Side-chain changes in an antibody Fv modelled against a phosphopantetheine binding protein

The target was a phosphopantetheine binding protein from Streptomycetaceae, possibly a single domain of it: MTAPMSSGPTLQEFTALCADILGVPELAPESNFFDEGGDSISAARLAVELDERWELQIDMFEIFTAANIHELHSGMSEALSVE

The starting Fv, numbered sequentially along its heavy (H:) and light (L:) chains, was: VH: QVQLQQSGADLVRPGASVKLSCTASGFIIRRSIIHWVKQRPEQGLEWIGRIYPGKGNTKYAPKFQDKATLTADTSSNTAYLQLSSLTSEDTAVYYCGRGNFIKSWGQGTTLTVSS VL: DIVMTQSQKLMSTSVGDRVSITCKASQIVENLVAWYQQKPGQSPKPLIYLNGNLYTGVPDRFTGSGSGTDFTLTINNVQSDDLADYFCLQIYSQLLTFGAGTKLELK

All structures and binding outcomes were computational predictions, and none was measured.

The first variant combined H:I33T, H:Y52R and L:Y49F. H:Ile33 had packed against Gln57 and Asp59 of the target (whose residues carry no prefix) and formed a backbone hydrogen bond to Gln57. H:Tyr52 had hydrogen-bonded to the Gln57 backbone, and L:Tyr49 had rested on Val48. The calculation strongly disfavored the variant, and the starting design remained the parent sequence. No reliable binding mode emerged, so the contacts could not explain the result.

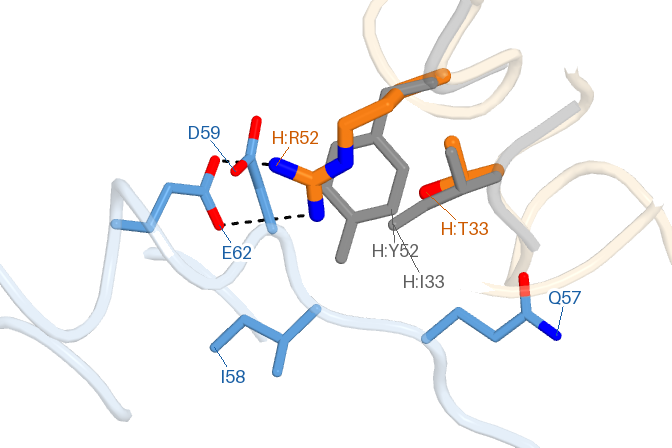
H:Y52R and H:I33T are shown with Gln57, Ile58, Asp59 and Glu62, with old side chains in gray, new ones in orange and target residues in blue. The close-ups each come from a single predicted structure, whose polar contacts are dashed; the text follows the consensus of the predictions, so the two can differ.

L:N51E and L:Q94E were tested together. L:Asn51, in CDR-L2, had made no consistent contact, while L:Gln94, in CDR-L3, had packed on Phe61. The pair was expected to enhance affinity, and both changes entered the parent sequence. L:Glu51 formed a salt bridge with Arg45 and packed on Ile41, which L:Glu30 and L:Leu32 now also contacted. L:Glu94 stayed on Phe61 but approached the like-charged Asp59, making the new charge pairing the more plausible source of the gain.

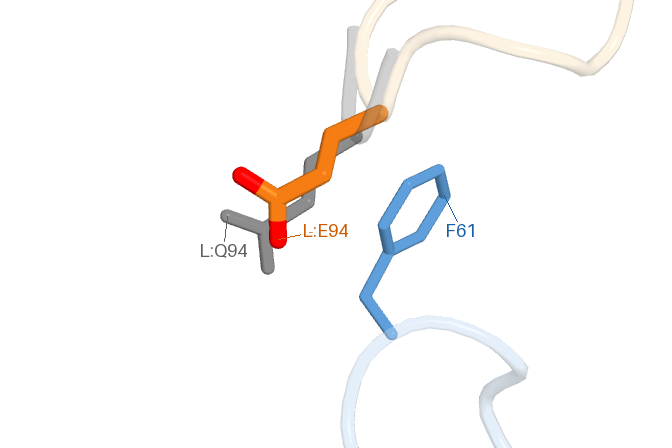
L:Q94E is shown with Phe61.

The next variant carried L:L50E and L:I91Y, replacing a leucine that lay on Ala44 and Arg45 and an isoleucine that lay on Met60. Its predicted effect was strongly negative, and it was discarded. The complex could not be modelled with confidence. Trading aliphatic contacts for a carboxylate and a rigid ring may have been costly, but no contacts were available to support this.

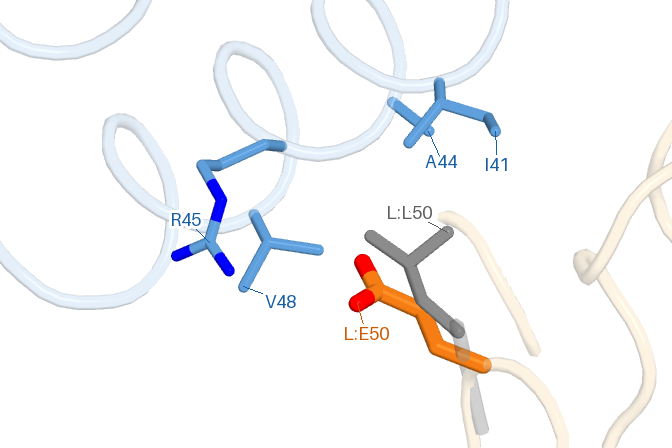
L:L50E is shown with Ile41, Ala44, Arg45 and Val48.

H:R31N was paired with L:E94N. H:Arg31, in CDR-H1, had hydrogen-bonded to the backbones of Trp54, Glu55 and Gln57 and packed on Leu80, while L:Glu94 had contacted Phe61. The pair was predicted to diminish binding sharply and was dropped. L:Asn94 retained Phe61. H:Asn31 kept the main-chain bond to Gln57 and met Leu56, but lost the other interactions, probably because asparagine lacks the reach of arginine.

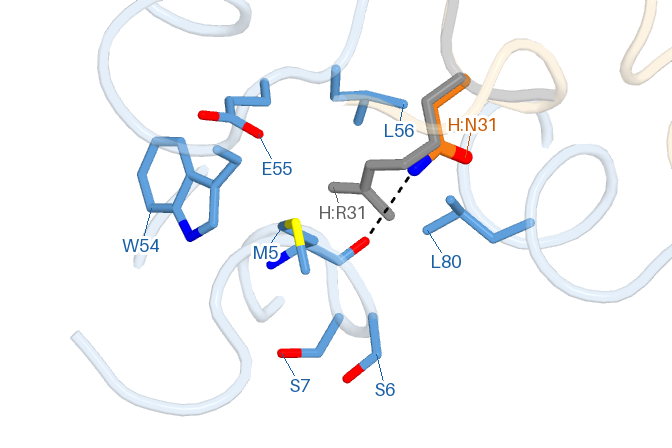
H:R31N is shown with target residues including Trp54, Glu55, Leu56 and Leu80.

L:E94N, again replacing the glutamate on Phe61, was then combined with H:G99T at a CDR-H3 glycine whose backbone bonded to Gln57. The variant was heavily disfavored by the calculation and was not retained. H:Thr99 preserved that bond and added packing on Gln57, but H:Arg31 lost Glu55, and L:Glu30 and L:Leu32 lost Ile41. The added side chain may have shifted the Fv, although L:E94N, shared with the preceding variant, could also have been responsible.

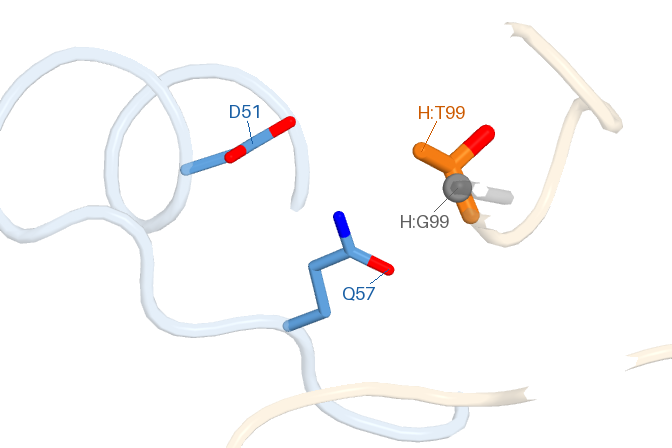
H:G99T is shown with Asp51 and Gln57.

In CDR-H2, H:Y52G accompanied H:G54A. H:Tyr52 by then only grazed Leu56 to Asp59 and Ala79, and H:Gly54 only grazed Ala79. The predicted effect was positive, and this variant became the parent sequence. H:Gly52 made no steady contact, whereas the H:Ala54 methyl packed on Ala79. H:Ile33 packed on Asp59, and H:Lys103 replaced H:Arg98 in the salt bridge to Asp51. Removing a poorly engaged ring while adding a small nonpolar contact may have improved the fit.

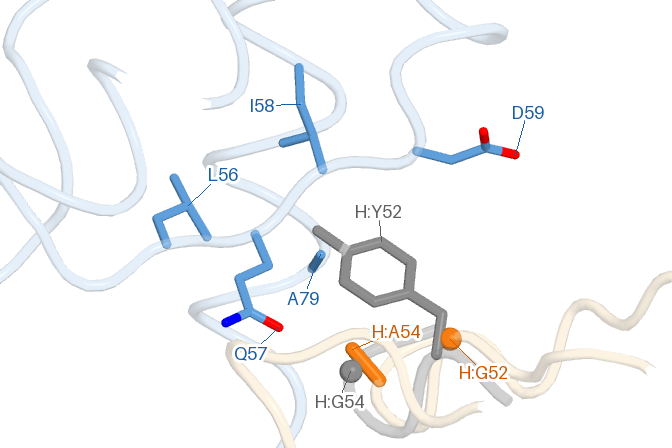
H:Y52G and H:G54A are shown with Leu56, Gln57, Ile58, Asp59 and Ala79.

L:E30D shortened a CDR-L1 side chain that packed on Ile41, and L:L96N altered one with no consistent contact. Predicted affinity was essentially unchanged, so the parent sequence was kept. L:Asp30 held Ile41 and hydrogen-bonded to Ser40, while L:Asn96 remained unengaged. Either acid appeared to suit position 30.

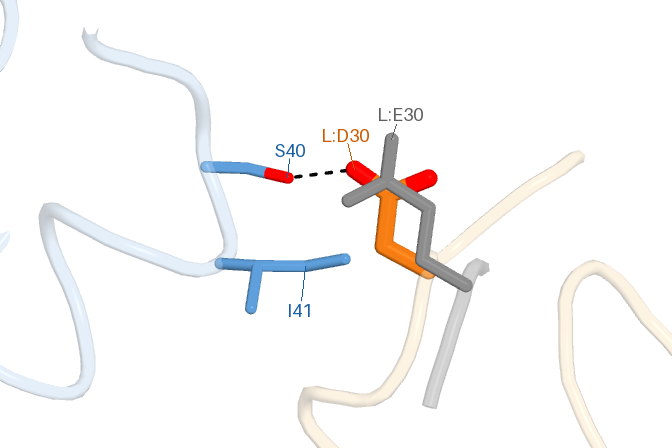
L:E30D is shown with Ser40 and Ile41.

H:R30N, L:L50F and L:E94R were introduced together. H:Arg30 had brushed Ala79, Ser81 and Val82, L:Leu50 had packed on Ala44 and Arg45, and L:Glu94 on Phe61. The combination was expected to reduce affinity greatly and was rejected. L:Phe50 spread onto Ile41 and Val48, L:Arg94 kept Phe61, and H:Asn30 remained marginal. L:Glu30 lost Ile41 and H:Ile33 lost Ile58, so the ring may have displaced the Fv, but the contacts gave no clear explanation.

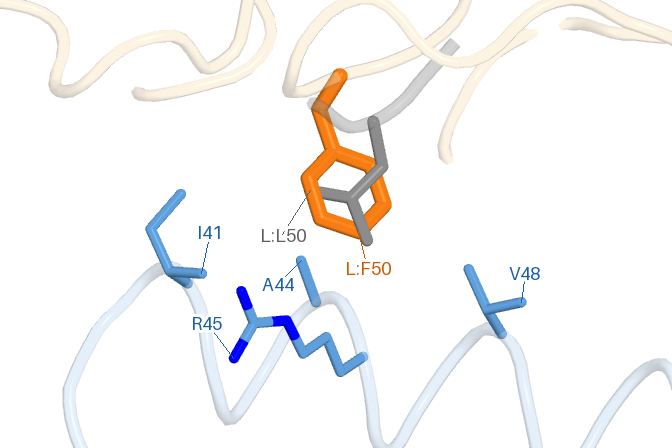
L:L50F is shown with Ile41, Ala44, Arg45 and Val48.

Another variant comprised H:R98Y, L:E30F and L:I91T. The original residues had, respectively, skimmed Asp51 and Gln57, packed on Ile41, and packed on Met60. The calculation disfavored it by a wide margin, leaving the parent sequence in place. H:Tyr98 packed on Gln57 and L:Phe30 on Ile41, but L:Thr91 no longer held Met60. A short, polar side chain was plausibly a poor partner for methionine, though L:Leu32 also lost Ile41 and L:Leu50 lost Arg45.

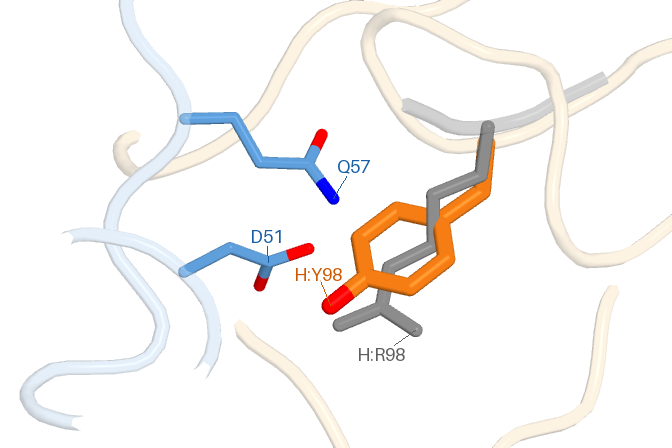
H:R98Y is shown with Asp51 and Gln57.

H:G52L, L:N31A and L:I91V followed. H:Gly52 had lacked a steady contact, L:Asn31 had scarcely reached Ile41, and L:Ile91 had lain against Met60. The set was predicted to boost binding and was carried forward as the parent sequence. H:Leu52 packed on Asp59 in place of H:Ile33, and L:Ala31 stayed peripheral. L:Val91 kept Met60, which H:Asn100 and L:Leu32 now also contacted. Fuller enclosure of this nonpolar side chain may have contributed, although no change was isolated.

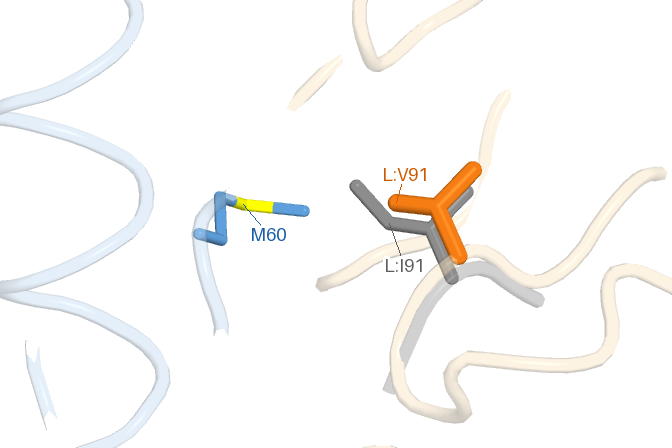
L:I91V is shown with Met60.

L:V91I, which restored isoleucine beside Met60, was combined with H:S32P and H:K103L. H:Ser32 had lightly touched Gln57, and H:Lys103 had formed the salt bridge to Asp51. A large negative effect was predicted, and none of the changes was kept. L:Ile91 still met Met60, but H:Leu103 left the interface. Next to H:Pro32, H:Arg31 lost its bond to Trp54 and its main-chain pairing with Gln57. The missing charge and a proline-constrained loop were both credible causes.

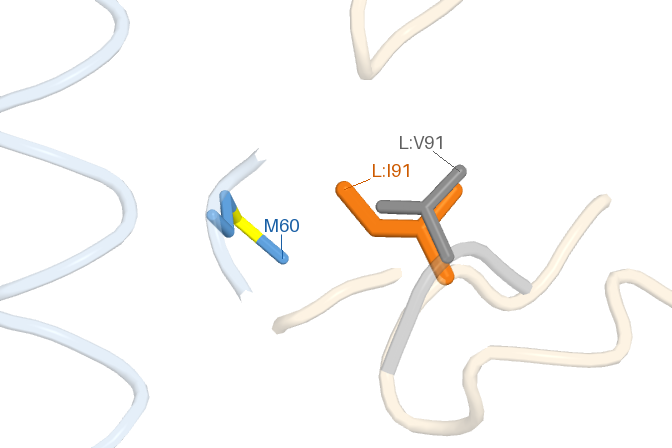
L:V91I is shown with Met60.

L:E30D, L:V91R and L:E94Q altered residues that packed on Ile41, Met60 and Phe61, respectively. The calculation was about neutral toward this variant, and the parent sequence stood. Each new residue kept the same partner, and L:Asp30 again bonded to Ser40. Arginine probably offered Met60 the aliphatic part of its side chain, suggesting that length was no obstacle at position 91. L:Gln94 removed the like-charge pairing with Asp59 without evident net benefit.

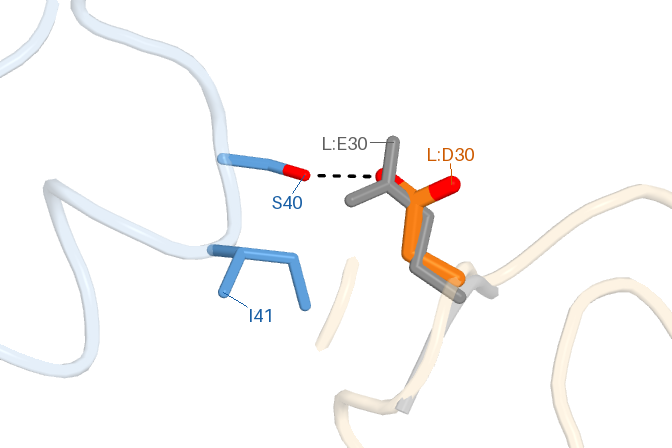
L:E30D is shown with Ser40 and Ile41.

H:G99L and L:E94D replaced the glycine bonded to Gln57 and the glutamate lying on Phe61 near Asp59. The pair was expected to reduce affinity substantially and was set aside. L:Asp94 retained Phe61, but H:Leu99 lost the Gln57 bond, H:Asn100 lost Met60, and H:Lys103 lost Asp51. As with threonine, a side chain at position 99 may have disturbed the fit of CDR-H3, though both variants also shortened L:Glu94.

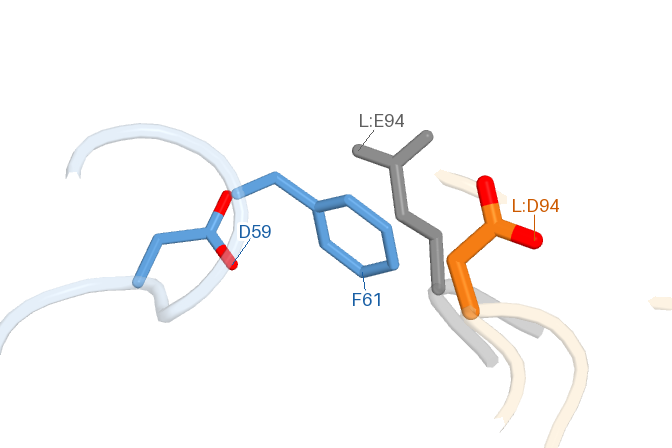
L:E94D is shown with Asp59 and Phe61.

L:L32N was tested with L:S93K. L:Leu32 had packed across Ser40, Ile41, Ala44 and Met60, whereas L:Ser93 had only brushed Phe61. These changes were predicted to diminish binding and were not adopted. L:Lys93 reached Phe64, but L:Asn32 made only glancing contacts, and L:Glu51 lost both Ile41 and its salt bridge to Arg45. An amide was probably a poor substitute for leucine on this largely nonpolar patch.

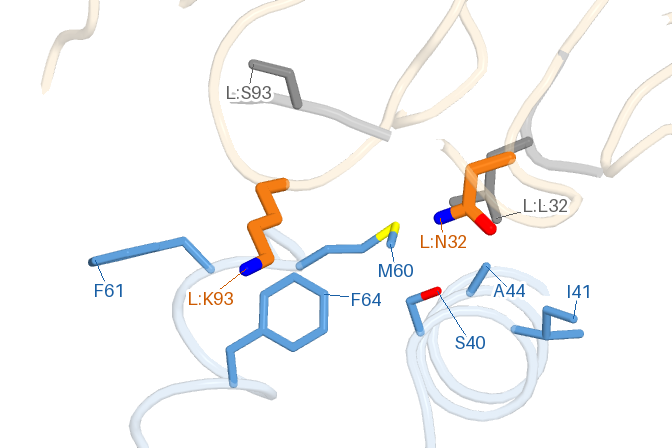
L:L32N and L:S93K are shown with Ser40, Ile41, Ala44, Met60, Phe61 and Phe64.

A further variant joined H:I33Q, H:A54R and L:E51S. H:Ile33 had packed on and bonded to Gln57, H:Ala54 had rested on Glu78 and Ala79, and L:Glu51 had engaged Ile41 and Arg45. The calculation strongly disfavored it, and the parent sequence was retained. H:Arg54 gained a salt bridge to Glu62, but H:Gln33 kept only the backbone bond and L:Ser51 made no steady contact. The new ion pair apparently could not offset the lost packing and the lost Arg45 pairing.

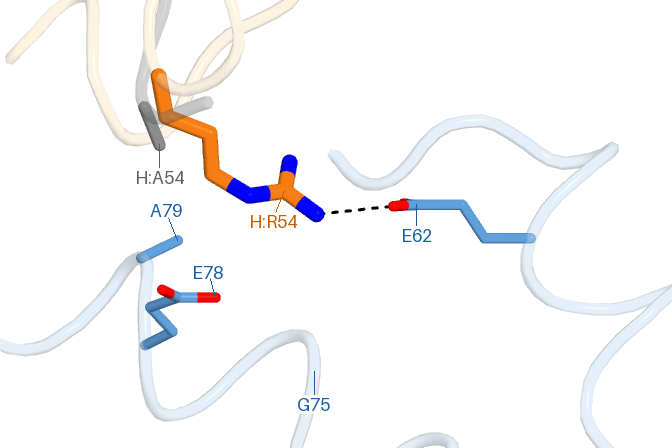
H:A54R is shown with Glu62, Gly75, Glu78 and Ala79.

H:I29L and H:I33V were conservative changes, the former at a residue without steady target contact and the latter at the isoleucine against Gln57. The predicted effect was negligible, and the parent sequence was unchanged. H:Leu29 remained unengaged, while H:Val33 preserved both the bond and the packing. Given the threonine and glutamine variants, this suggested a preference for a nonpolar, branched residue at position 33.

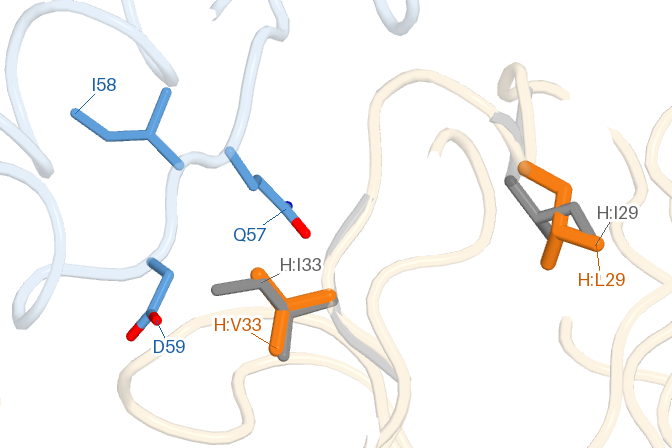
H:I33V and H:I29L are shown with Gln57, Ile58 and Asp59.

H:R30Q, H:F101L and L:Y92F were made together. H:Arg30 had by then packed on Ala79, Ser81 and Glu83, forming a salt bridge with the last. H:Phe101 had packed on Val48, and L:Tyr92 on Ser40. Affinity was expected to fall markedly, and the variant was discarded. H:Gln30 packed only on Val82, H:Leu101 and L:Phe92 receded from their partners, and H:Arg98 took over Asp51 from H:Lys103. The lost Glu83 pairing and the looser packing could each have contributed.

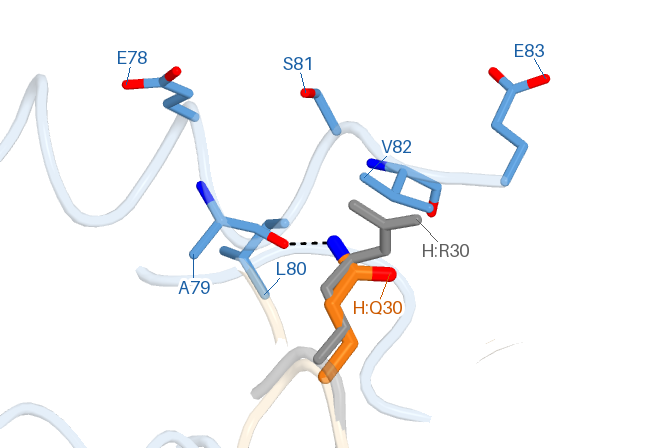
H:R30Q is shown with target residues Glu78 to Glu83.

The best design overall differed from the start by H:Y52L, H:G54A, L:N31A, L:N51E, L:I91V and L:Q94E. The calculation strongly favored it over the starting Fv and modelled its interface with confidence.

Its sequence was: VH: QVQLQQSGADLVRPGASVKLSCTASGFIIRRSIIHWVKQRPEQGLEWIGRILPAKGNTKYAPKFQDKATLTADTSSNTAYLQLSSLTSEDTAVYYCGRGNFIKSWGQGTTLTVSS VL: DIVMTQSQKLMSTSVGDRVSITCKASQIVEALVAWYQQKPGQSPKPLIYLEGNLYTGVPDRFTGSGSGTDFTLTINNVQSDDLADYFCLQVYSELLTFGAGTKLELK

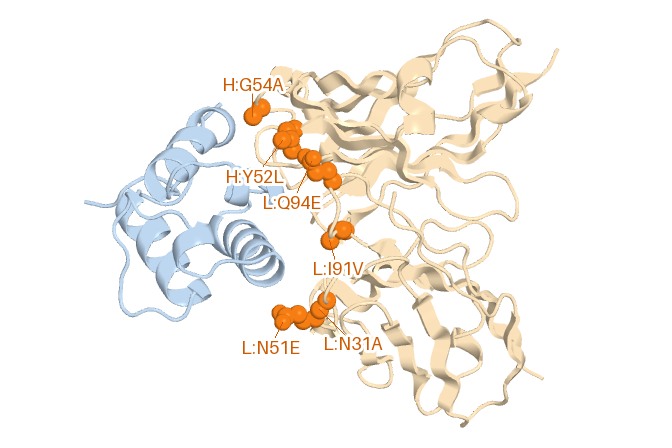
The final complex is shown with the target in pale blue, the binder in pale orange and side chains that differ from the start as orange spheres.

Because every variant combined changes, the preferences at single positions remained inferences. The predictions favored hydrogen bonds to the target segment from Trp54 to Ile58, supplied by H:Arg31, H:Gly99, H:Asn100 and isoleucine or valine at H:33. They also favored complementary charges: H:Arg30 with Glu83, H:Arg50 with Asp59, H:Lys103 with Asp51, and L:Glu51 with Arg45.

For packing, the predictions favored leucines at L:32 and L:50 against the helix bearing Ile41 and Ala44, aromatic rings at H:101 and L:49 on Val48, and H:Leu52 and H:Ala54 against Asp59 and Ala79. Met60 accepted valine, isoleucine or arginine at L:91, Phe61 accepted glutamate or glutamine at L:94, and either acid served at L:30.

The calculation argued against polar replacements at L:32 and H:33, side chains at H:99, proline at H:32, shorter residues at L:94, and removal of the charges paired with the target. Added contacts from larger side chains did not by themselves predict stronger binding, and the favored variants gained packing while keeping the bonds to the Gln57 region.